Binding this site on TsaE, a bacterial protein of tRNA threonylcarbamoyladenosine biosynthesis, posed a mixed chemical problem. Strand edges offered backbone hydrogen bonds, while hydrophobic side chains lay among acidic and basic ones, so a partner had to cover nonpolar surface without stranding the neighboring charges. The starting point was a 77-residue minibinder. No binding measurements entered this work, and every structure and outcome was predicted.

Target sequence: MEDLLLHSKSPSETIRLGKRIGKRLQEGDVIALVGELGTGKTQLIKGLASGVGVKRASYLTSPSFVLVNEYIGKIPFYHIDLYRIKDEREAEGLGLEDYFQGKGVTAIEWADKIPSLLPVELLSISLYYTGKQTRSIELVAKGERYEELLNTLRSELRVLGSESLF

Starting binder sequence: NNDDLEVNPEYVVGMSREEDNEAAELAREEFRRFAQELFKSSLTRKEVREEVEKFSKELKEKFPGVKGLKLSVEFIN

A model of the two together, with the target as the first chain:
């Protein structure tokens, strides 16, 4: 199993990474996004949605008041934003698990607010500031499905198919 | 060689292990901090490989209980 860290030099690079990941997403995939305000979680989600085939994904906005926005790509794409949730009890009555077990992809901003409600298997994506427009993006696979997804992503990023192992 | 010609290449770094345990979680935190500092540096491909190799040795020594611990780097086209 392998964790990956990438550097993004701009919002555009963050969106492009999201699109690469989004092209590999399948029904039932859950992506948990964690990061401080303004790190680019919504930018990454625009990329994810574009990769799933959501049209006009550039107009995607965080659903802060309604908690969930639903989009149609090749499969349903659910965008959840938990910014306004104060604790897990507030989330327990909202039926979020129905999205996780549904026939679409679920992308969750501020997912660290509901650690007990998240599926055990998921792709965790953490975004960190490293400069004004630069970020580090950490991908952690939890479960065999997501390990395979990261392996595929990694092979698509290779130059000449070579890598250095230490 | 050609690896000395490209400054500030685009790349991904990875940490692999055989199991997720408490020691592996601690190693991940150290790996993350290392990678964040590496991304801030202005390095050639050769220098990036050298830094990752050096840190791999340090990480293995600090976390000998993390079975199969390996670091990787891949440059992006």
């Amino acid at each position: 199993m392998e964790d990956l860290l990438l550097h993004s030099k701009s919002p555009s690079e963050t969106i492009r990474l999201g699109k690469r990941i989004g092209k590999r997403l399948q029904e039932g995939d859950v992506i948990a996004l964690v990061g401080e305000l303004g790190t680019g979680k919504t930018q990454l989600i625009k990329g994810l949605a574009s990769g799933v085939g959501v049209k006009r994904a550039s107009y995607l906005t965080s659903p802060s008041f309604v908690l969930v926005n639903e989009y149609i790509g090749k499969i349903p794409f659910y965008h959840i934003d938990l910014y306004r949730i104060k604790d897990e009890r507030e989330a327990e009555g909202l039926g979020l698990e129905d999205y996780f077990q549904g026939k679409g992809v679920t992308a969750i901003e501020w997912a660290d607010k509901i650690p007990s409600l998240l599926p055990v298997e998921l792709l965790s994506i953490s975004l960190y500031y490293t400069g004004k427009q630069t970020r580090s993006i950490e991908l952690v696979a939890k479960g065999e499905r997501y390990e395979e997804l990261l392996n595929t992503l990694r092979s698509e990023l290779r130059v000449l198919g070579s890598e250095s192992l230490f | 060689n050609n690896d000395d010609l490209e400054v500030n290449p685009e790349y991904v770094v990875g940490m692999s292990r055989e199991e997720d345990n408490e020691a592996a979680e601690l190693a991940r935190e150290e790996f993350r901090r290392f990678a964040q500092e590496l991304f801030k540096s202005s390095l050639t491909r050769k220098e990036v490989r050298e830094e990752v190799e050096k840190f791999s040795k340090e990480l293995k020594e600090k976390f000998p209980g993390v079975k199969g611990l390996k670091l990787s780097v891949e440059f992006i086209n």

In the starting model, binder strand 1 paired with the target's N-terminal strand at M1, D3 and L5, and helix 1 lay across target L5, Y128, S136 and E138. Binder strand 2 paired with the target's C-terminal segment, whose F166 rested against helix 2. A script chose the changes, each time applying them to the best binder so far, called the working design.

## Trial 1: M15R/R28K/F75A

M15R/R28K/F75A amounted to a severe downgrade in predicted binding. Binder M15 and F75, one on each strand, had made backbone hydrogen bonds to target D3 and V159, and R28 in helix 1 had formed a salt bridge with D3. The variant could not be placed reliably on the target. Lysine kept the charge and backbone bonds need no particular side chain, so the old contacts did not explain the loss.

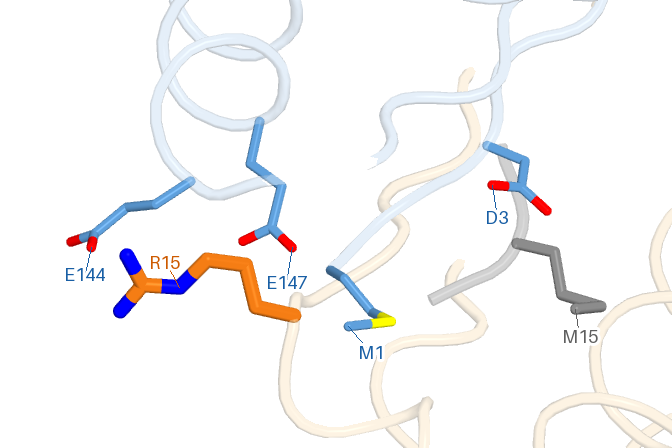
M15R laid onto the earlier pose near target M1, D3, E144 and E147, with the old side chain gray, the new one orange and target residues blue. These views use one predicted model apiece and draw its polar contacts as dashes; the description keeps to bonds found in a majority of the models.

## Trial 2: D20R/R28Y

By the model's reckoning, D20R/R28Y was a far weaker binder than the working design, with no dependable bound arrangement. The binder's loop residue D20 had rested against target M1. Tyrosine at 28 could not reproduce arginine's charge pairing with target D3, a plausible cost, though inseparable from the charge reversal at 20.

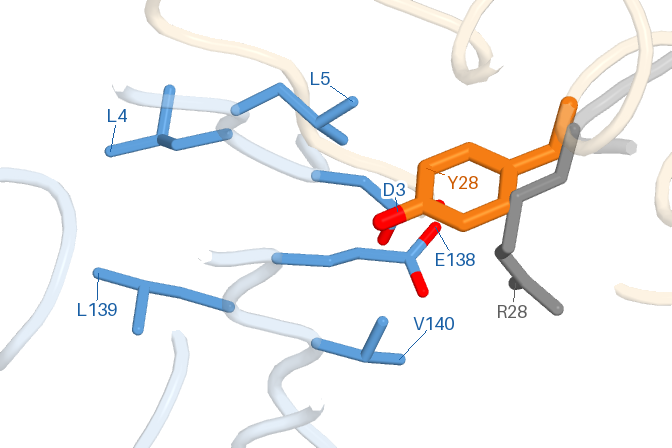
R28Y laid onto the earlier pose, with target D3, L4, L5, E138, L139 and V140.

## Trial 3: R32W/F39L

Relative to the working design, R32W/F39L was predicted to disfavor complex formation strongly. In binder helix 1, R32 had hydrogen-bonded to target Y128 and paired with E138, while F39 had covered target L5, L6, H7 and S136. No convincing complex emerged. Tryptophan lacked the charge and leucine the broad aromatic face, and either deficit could have contributed.

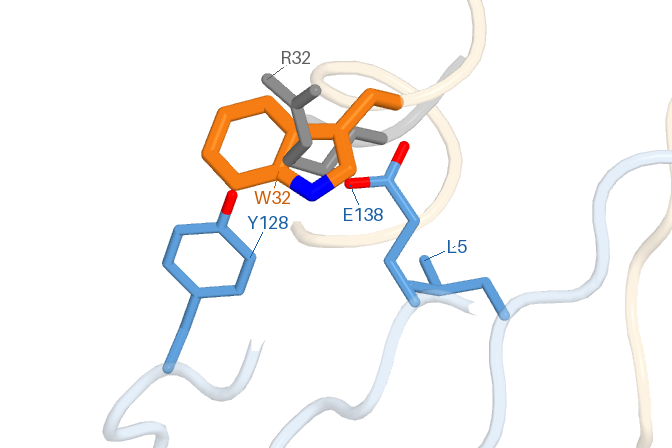
R32W beside target L5, Y128 and E138.

## Trial 4: R28N/F39M

The prediction placed R28N/F39M far below the working design and left its position on the target uncertain. Asparagine, short and neutral, could not replace the salt bridge to target D3. Methionine remained hydrophobic, but its flexible chain may have been a poor substitute for the ring lying over target L5 and H7.

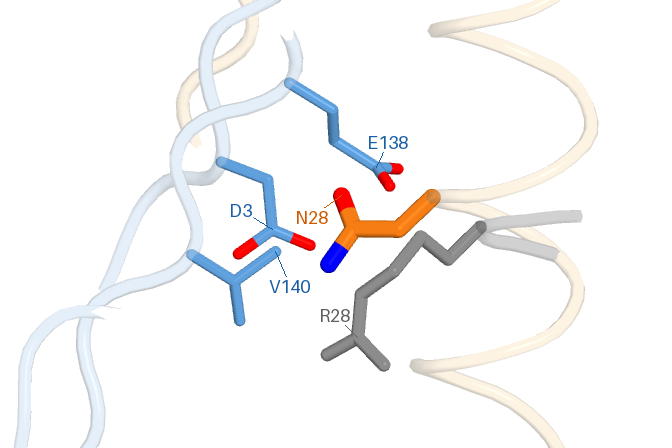
R28N laid onto the earlier pose, with target D3, E138 and V140.

## Trial 5: G14Y/E19A/E53V

G14Y/E19A/E53V was a downgrade to modelled binding. In strand 1, tyrosine packed against target L4 and R154, where glycine had only grazed the surface. Loop position 19 stayed marginal, and V53 in helix 2 lost glutamate's contact with target F166. The binder shifted, and although its R28 gained contact with target E138, V13 and R32 lost their packing on target L5, and S16 on target E2. Making room for the ring may have disturbed the fit.

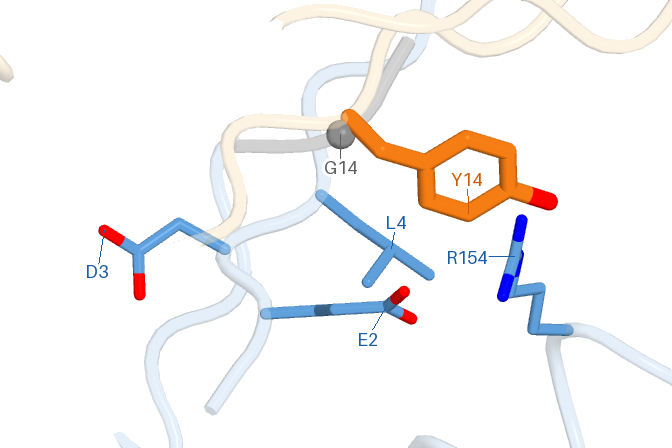
G14Y among target E2, D3, L4 and R154.

## Trial 6: V12A/V73A

The model judged V12A/V73A a much weaker binder than the working design and found no reliable placement for it. Binder V12 had packed against target L4 and L6, and V73 against target F166. Alanine offered less nonpolar surface and a lower strand propensity, which may have weakened both binding strands at once.

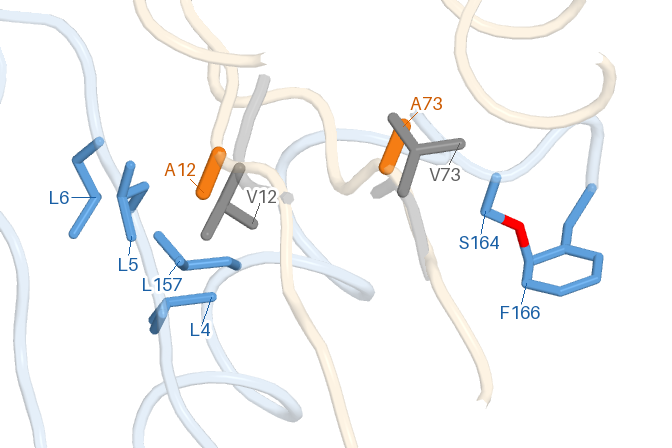
V12A and V73A with target L4, L5, L6, L157, S164 and F166.

## Trial 7: A35M/F75L

In the calculation, A35M/F75L seemed to disfavor association heavily, and the bound geometry was unresolved. Binder A35 in helix 1 had sat directly against target L5, perhaps leaving no room for methionine. F75 had bonded to target V159 through its backbone, which said little about the cost of replacing its ring.

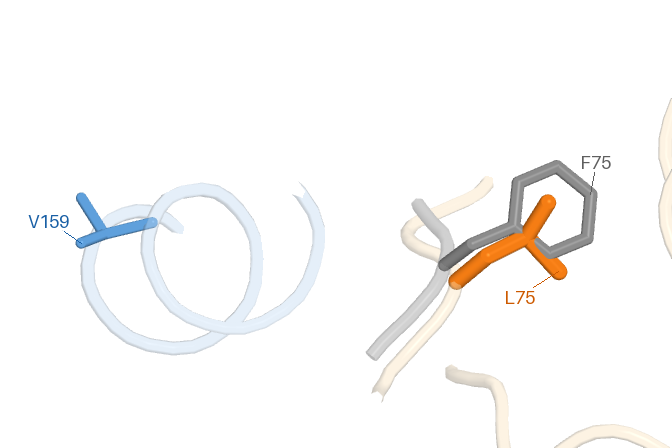
F75L beside target V159.

## Trial 8: R17Y/E74D

Evaluation against the target placed R17Y/E74D far above the working design in predicted binding, and both changes were carried forward. Y17 in strand 1 kept the backbone bond to target M1 and replaced the salt bridge to D3 with packing and a hydrogen bond. D74 in strand 2 retained the salt bridges to target R154 and R158.

Elsewhere, binder F75 gained a backbone hydrogen bond to target S162, E10 paired with target K9, and R49 reached target F166, while packing on target E2 and T130 was lost. The shorter acid may have let strand 2 settle more closely, but neither change was tested alone.

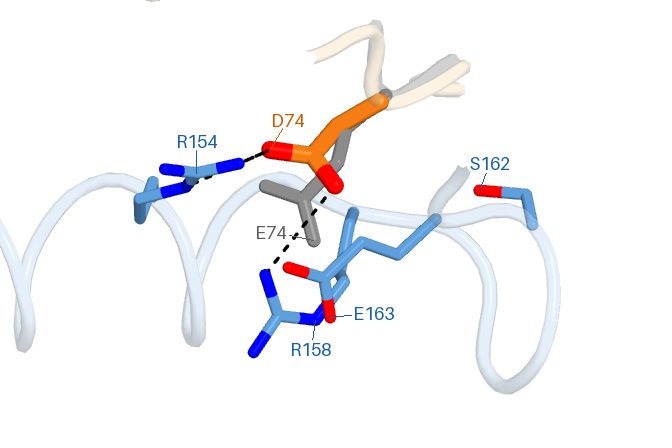
E74D with target R154, R158, S162 and E163.

## Trial 9: F39K/E53M/K60R

F39K/E53M/K60R represented a large computed downgrade, with no trustworthy complex. Binder E53 and K60 in helix 2 had engaged target F166 by packing and by a hydrogen bond to its backbone, respectively. Lysine at 39 put a charge where a ring had covered target L5 and L6, a likely penalty, although the other changes may have shared the responsibility.

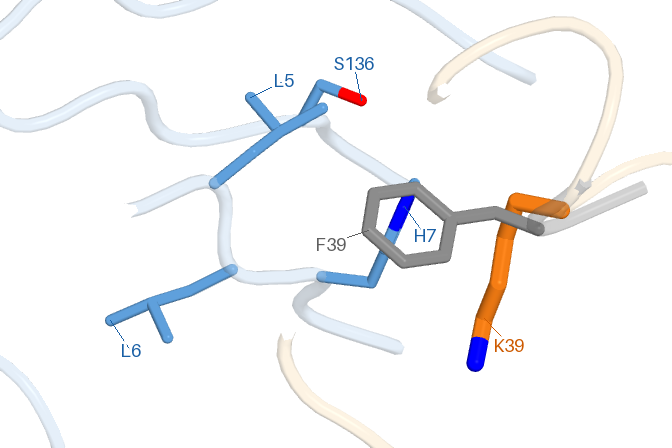
F39K with target L5, L6, H7 and S136.

## Trial 10: V12I/A23E

By the model's estimate, V12I/A23E was a stronger binder, and it became the working design. Isoleucine preserved valine's packing on target L4 and L6 and extended it to L157, whereas position 23 in helix 1 made no lasting contact before or after. Binder F31 gained packing on target D3 as Y17 let go of it, and D74 ceased packing on target E163. A slightly larger, still strand-favoring side chain at 12 was the likelier source of the gain.

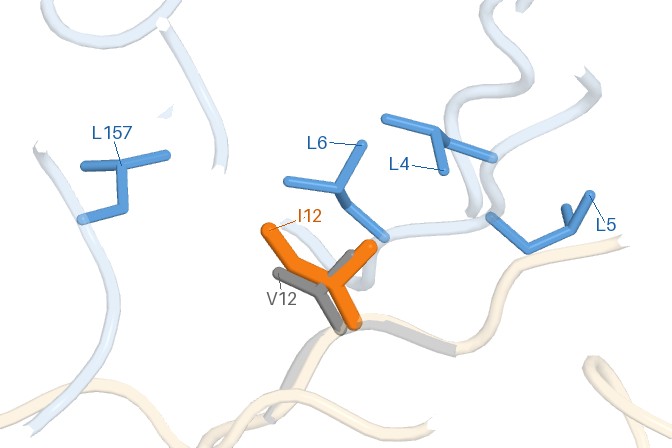
V12I among target L4, L5, L6 and L157.

## Trial 11: N2K/E10K

Relative to the working design, N2K/E10K seemed to leave predicted complex formation essentially unaffected, and it was not kept. Binder position 2 remained out of contact. Lysine at loop position 10 gave up the salt bridge to target K9 but also removed a negative charge close to target E13, and these effects may have cancelled.

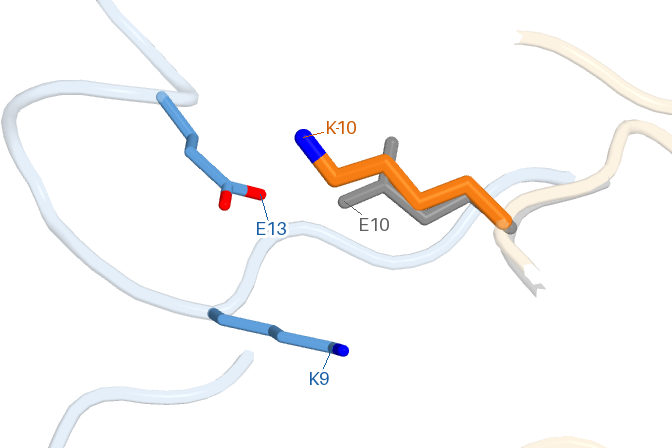
E10K near target K9 and E13.

## Trial 12: E18R/R32N

The computed ranking put E18R/R32N far below the working design, without a well-defined complex. The binder's loop residue E18 had only brushed target M1, whereas R32 had engaged target Y128 and E138. Suspicion therefore fell mainly on asparagine, which had neither arginine's reach nor its charge.

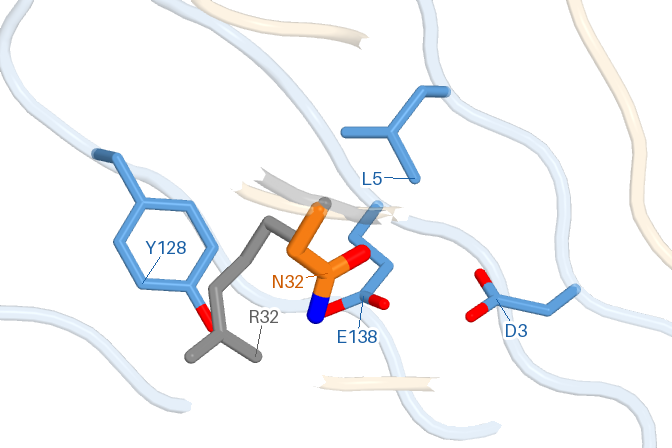
R32N laid onto the earlier pose, with target D3, L5, Y128 and E138.

## Trial 13: Q36T/F75L/N77L

Q36T/F75L/N77L was a steep downgrade to expected binding. T36 in helix 1 kept the hydrogen bond to target S136, and the terminal residue 77 stayed peripheral. L75 bonded to the backbone of target S162 but lost phenylalanine's packing there and its backbone bond to target V159. Renewed contacts from binder Y17 and K40 did not compensate. The end of strand 2 may have loosened, though the contacts hardly explained so large a fall.

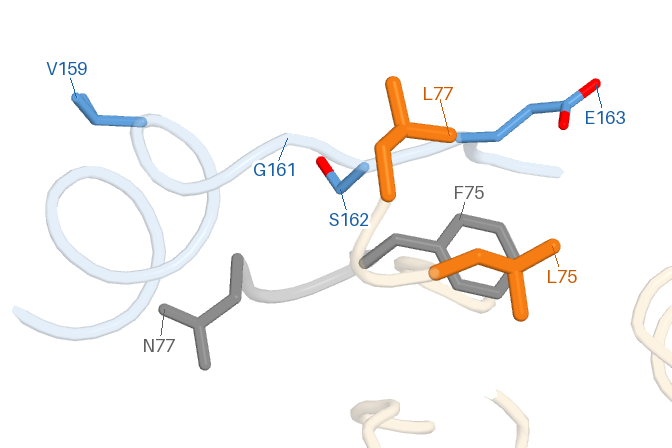
F75L and N77L with target V159, G161, S162 and E163.

## Trial 14: E10K/Y17R/A24S

The model rated E10K/Y17R/A24S a stronger binder than the working design, and all three changes were adopted. Returning arginine to 17 restored the salt bridge to target D3. K10 again gave up the pairing with target K9, and position 24 in helix 1 stayed off the interface. Binder R32 and K40 regained packing on target L5 and T130, while F31 left D3.

Because E10K had appeared neutral alongside N2K, the restored charge pair was a reasonable explanation, although an indirect effect of S24 remained possible. The result also suggested that tyrosine had not been essential to the gain in trial 8.

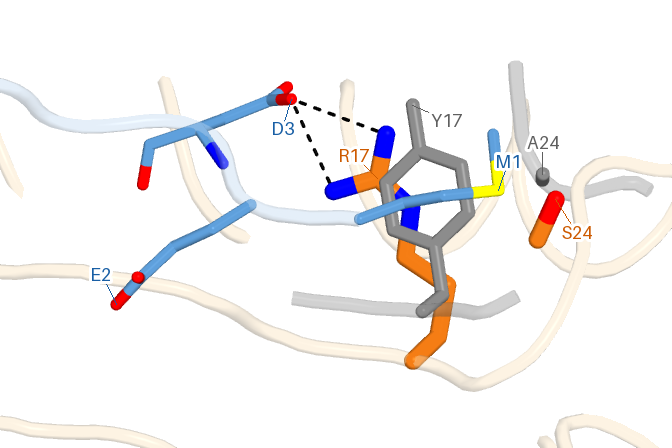
Y17R and A24S with target M1, E2 and D3.

## Trial 15: R45N/D74N

Compared with the working design, R45N/D74N was predicted to disfavor complex formation. Binder R45 in helix 2 had scarcely met the target, and N45 made no stable contact. N74 lay against target R154, R158 and E163, but its neutral amide could not form aspartate's salt bridges to the arginines. Binder S72 also lost its hydrogen bond to target R154, and K70 its packing on target L165. With size nearly unchanged at 74, the missing charge was the probable cause.

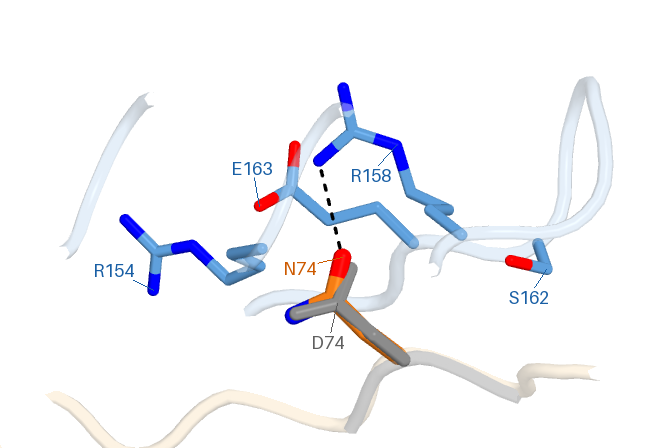
D74N with target R154, R158, S162 and E163.

## Trial 16: K40R/L71A

The prediction placed K40R/L71A about level with the working design, which was retained. Arginine at 40 in helix 1 packed on target T130 as lysine had. A71 in strand 2 lost the backbone bond to target F166, and binder R28, R49 and V52 also shed contacts. Why these losses cost so little was not evident.

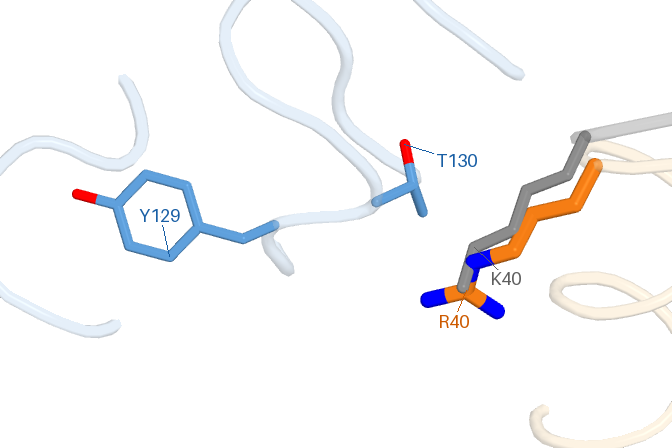
K40R beside target Y129 and T130.

## Trial 17: R17S/F39L

R17S/F39L counted as a downgrade to predicted binding. Serine kept the backbone bond to target M1 but lost the packing there and the salt bridge to target D3. Leucine still covered target L5 and L6 but no longer reached H7 or S136. Other contacts rearranged, and both smaller side chains plausibly contributed by doing only part of their predecessors' work.

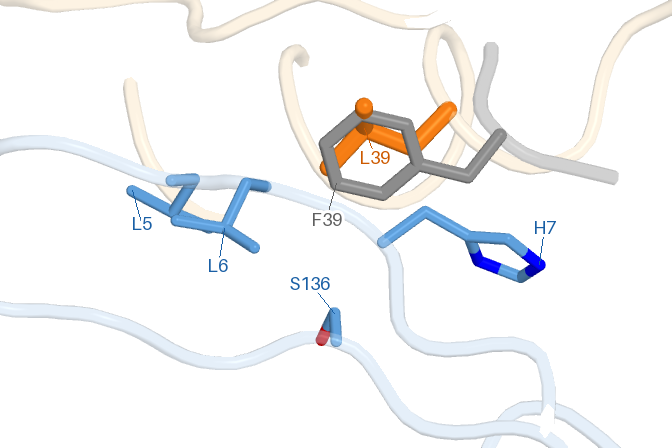
F39L with target L5, L6, H7 and S136.

## Trial 18: Y11M/G14Y/R32L

By the model's reckoning, Y11M/G14Y/R32L bound far more weakly than the working design. Position 11 in strand 1 remained marginal. L32 kept the packing on target L5 and Y128 but lost the hydrogen bond to Y128 and the salt bridge to E138, and binder R28 switched from target D3 to E138. Y14 again reached target L4 and R154 while binder V13 lost its packing on target L5, as in trial 5. Both crowding at 14 and disrupted charge pairing were plausible causes.

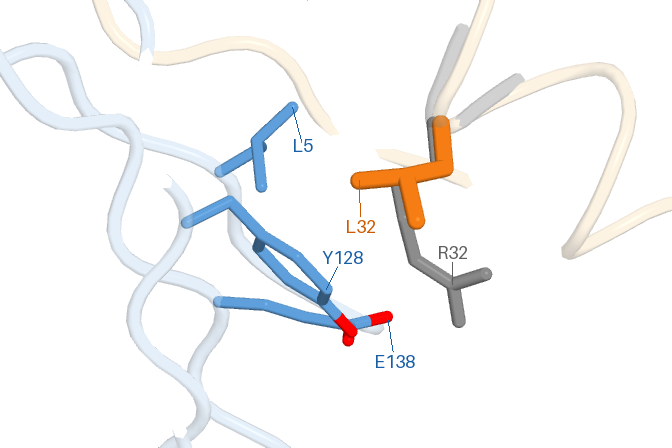
R32L with target L5, Y128 and E138.

## The resulting design and the preferences of the site

The best design overall came from trial 14 and was predicted to bind far better than the start. It carried E10K/V12I/A23E/A24S/E74D, with position 17 back at arginine.

Final binder sequence: NNDDLEVNPKYIVGMSREEDNEESELAREEFRRFAQELFKSSLTRKEVREEVEKFSKELKEKFPGVKGLKLSVDFIN

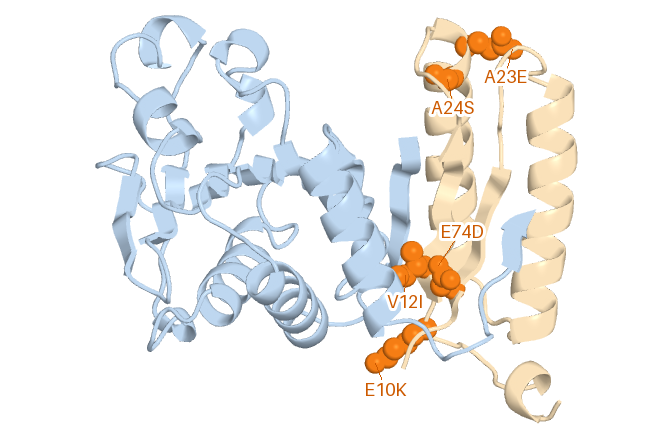
The final complex, with the target pale blue, the binder pale orange and side chains that differ from the start as orange spheres.

The predictions favored a binder that paired with both terminal segments of the target, through the backbones of positions 13, 15 and 17 on one strand and 71, 73 and 75 on the other. Around this frame they favored a branched hydrophobic residue at 12 against target L4 and L6, with isoleucine in the best design, and phenylalanine at both 39 and 75. The preferred charges complemented the site: arginines at 17 and 28 for target D3, arginine at 32 for target Y128 and E138, and an acid at 74, apparently best as aspartate, for target R154 and R158.

Predicted binding fell in variants that removed the charge at 28, 32 or 74, replaced either phenylalanine, trimmed 12 and 73 to alanine, or added bulk at G14 or A35. Binder positions 2, 10, 23, 24, 40 and 71 appeared more tolerant. Since every trial combined changes, these preferences remained inferences, best supported at 28, 32, 39 and 75, where different replacements repeatedly accompanied weaker predicted binding.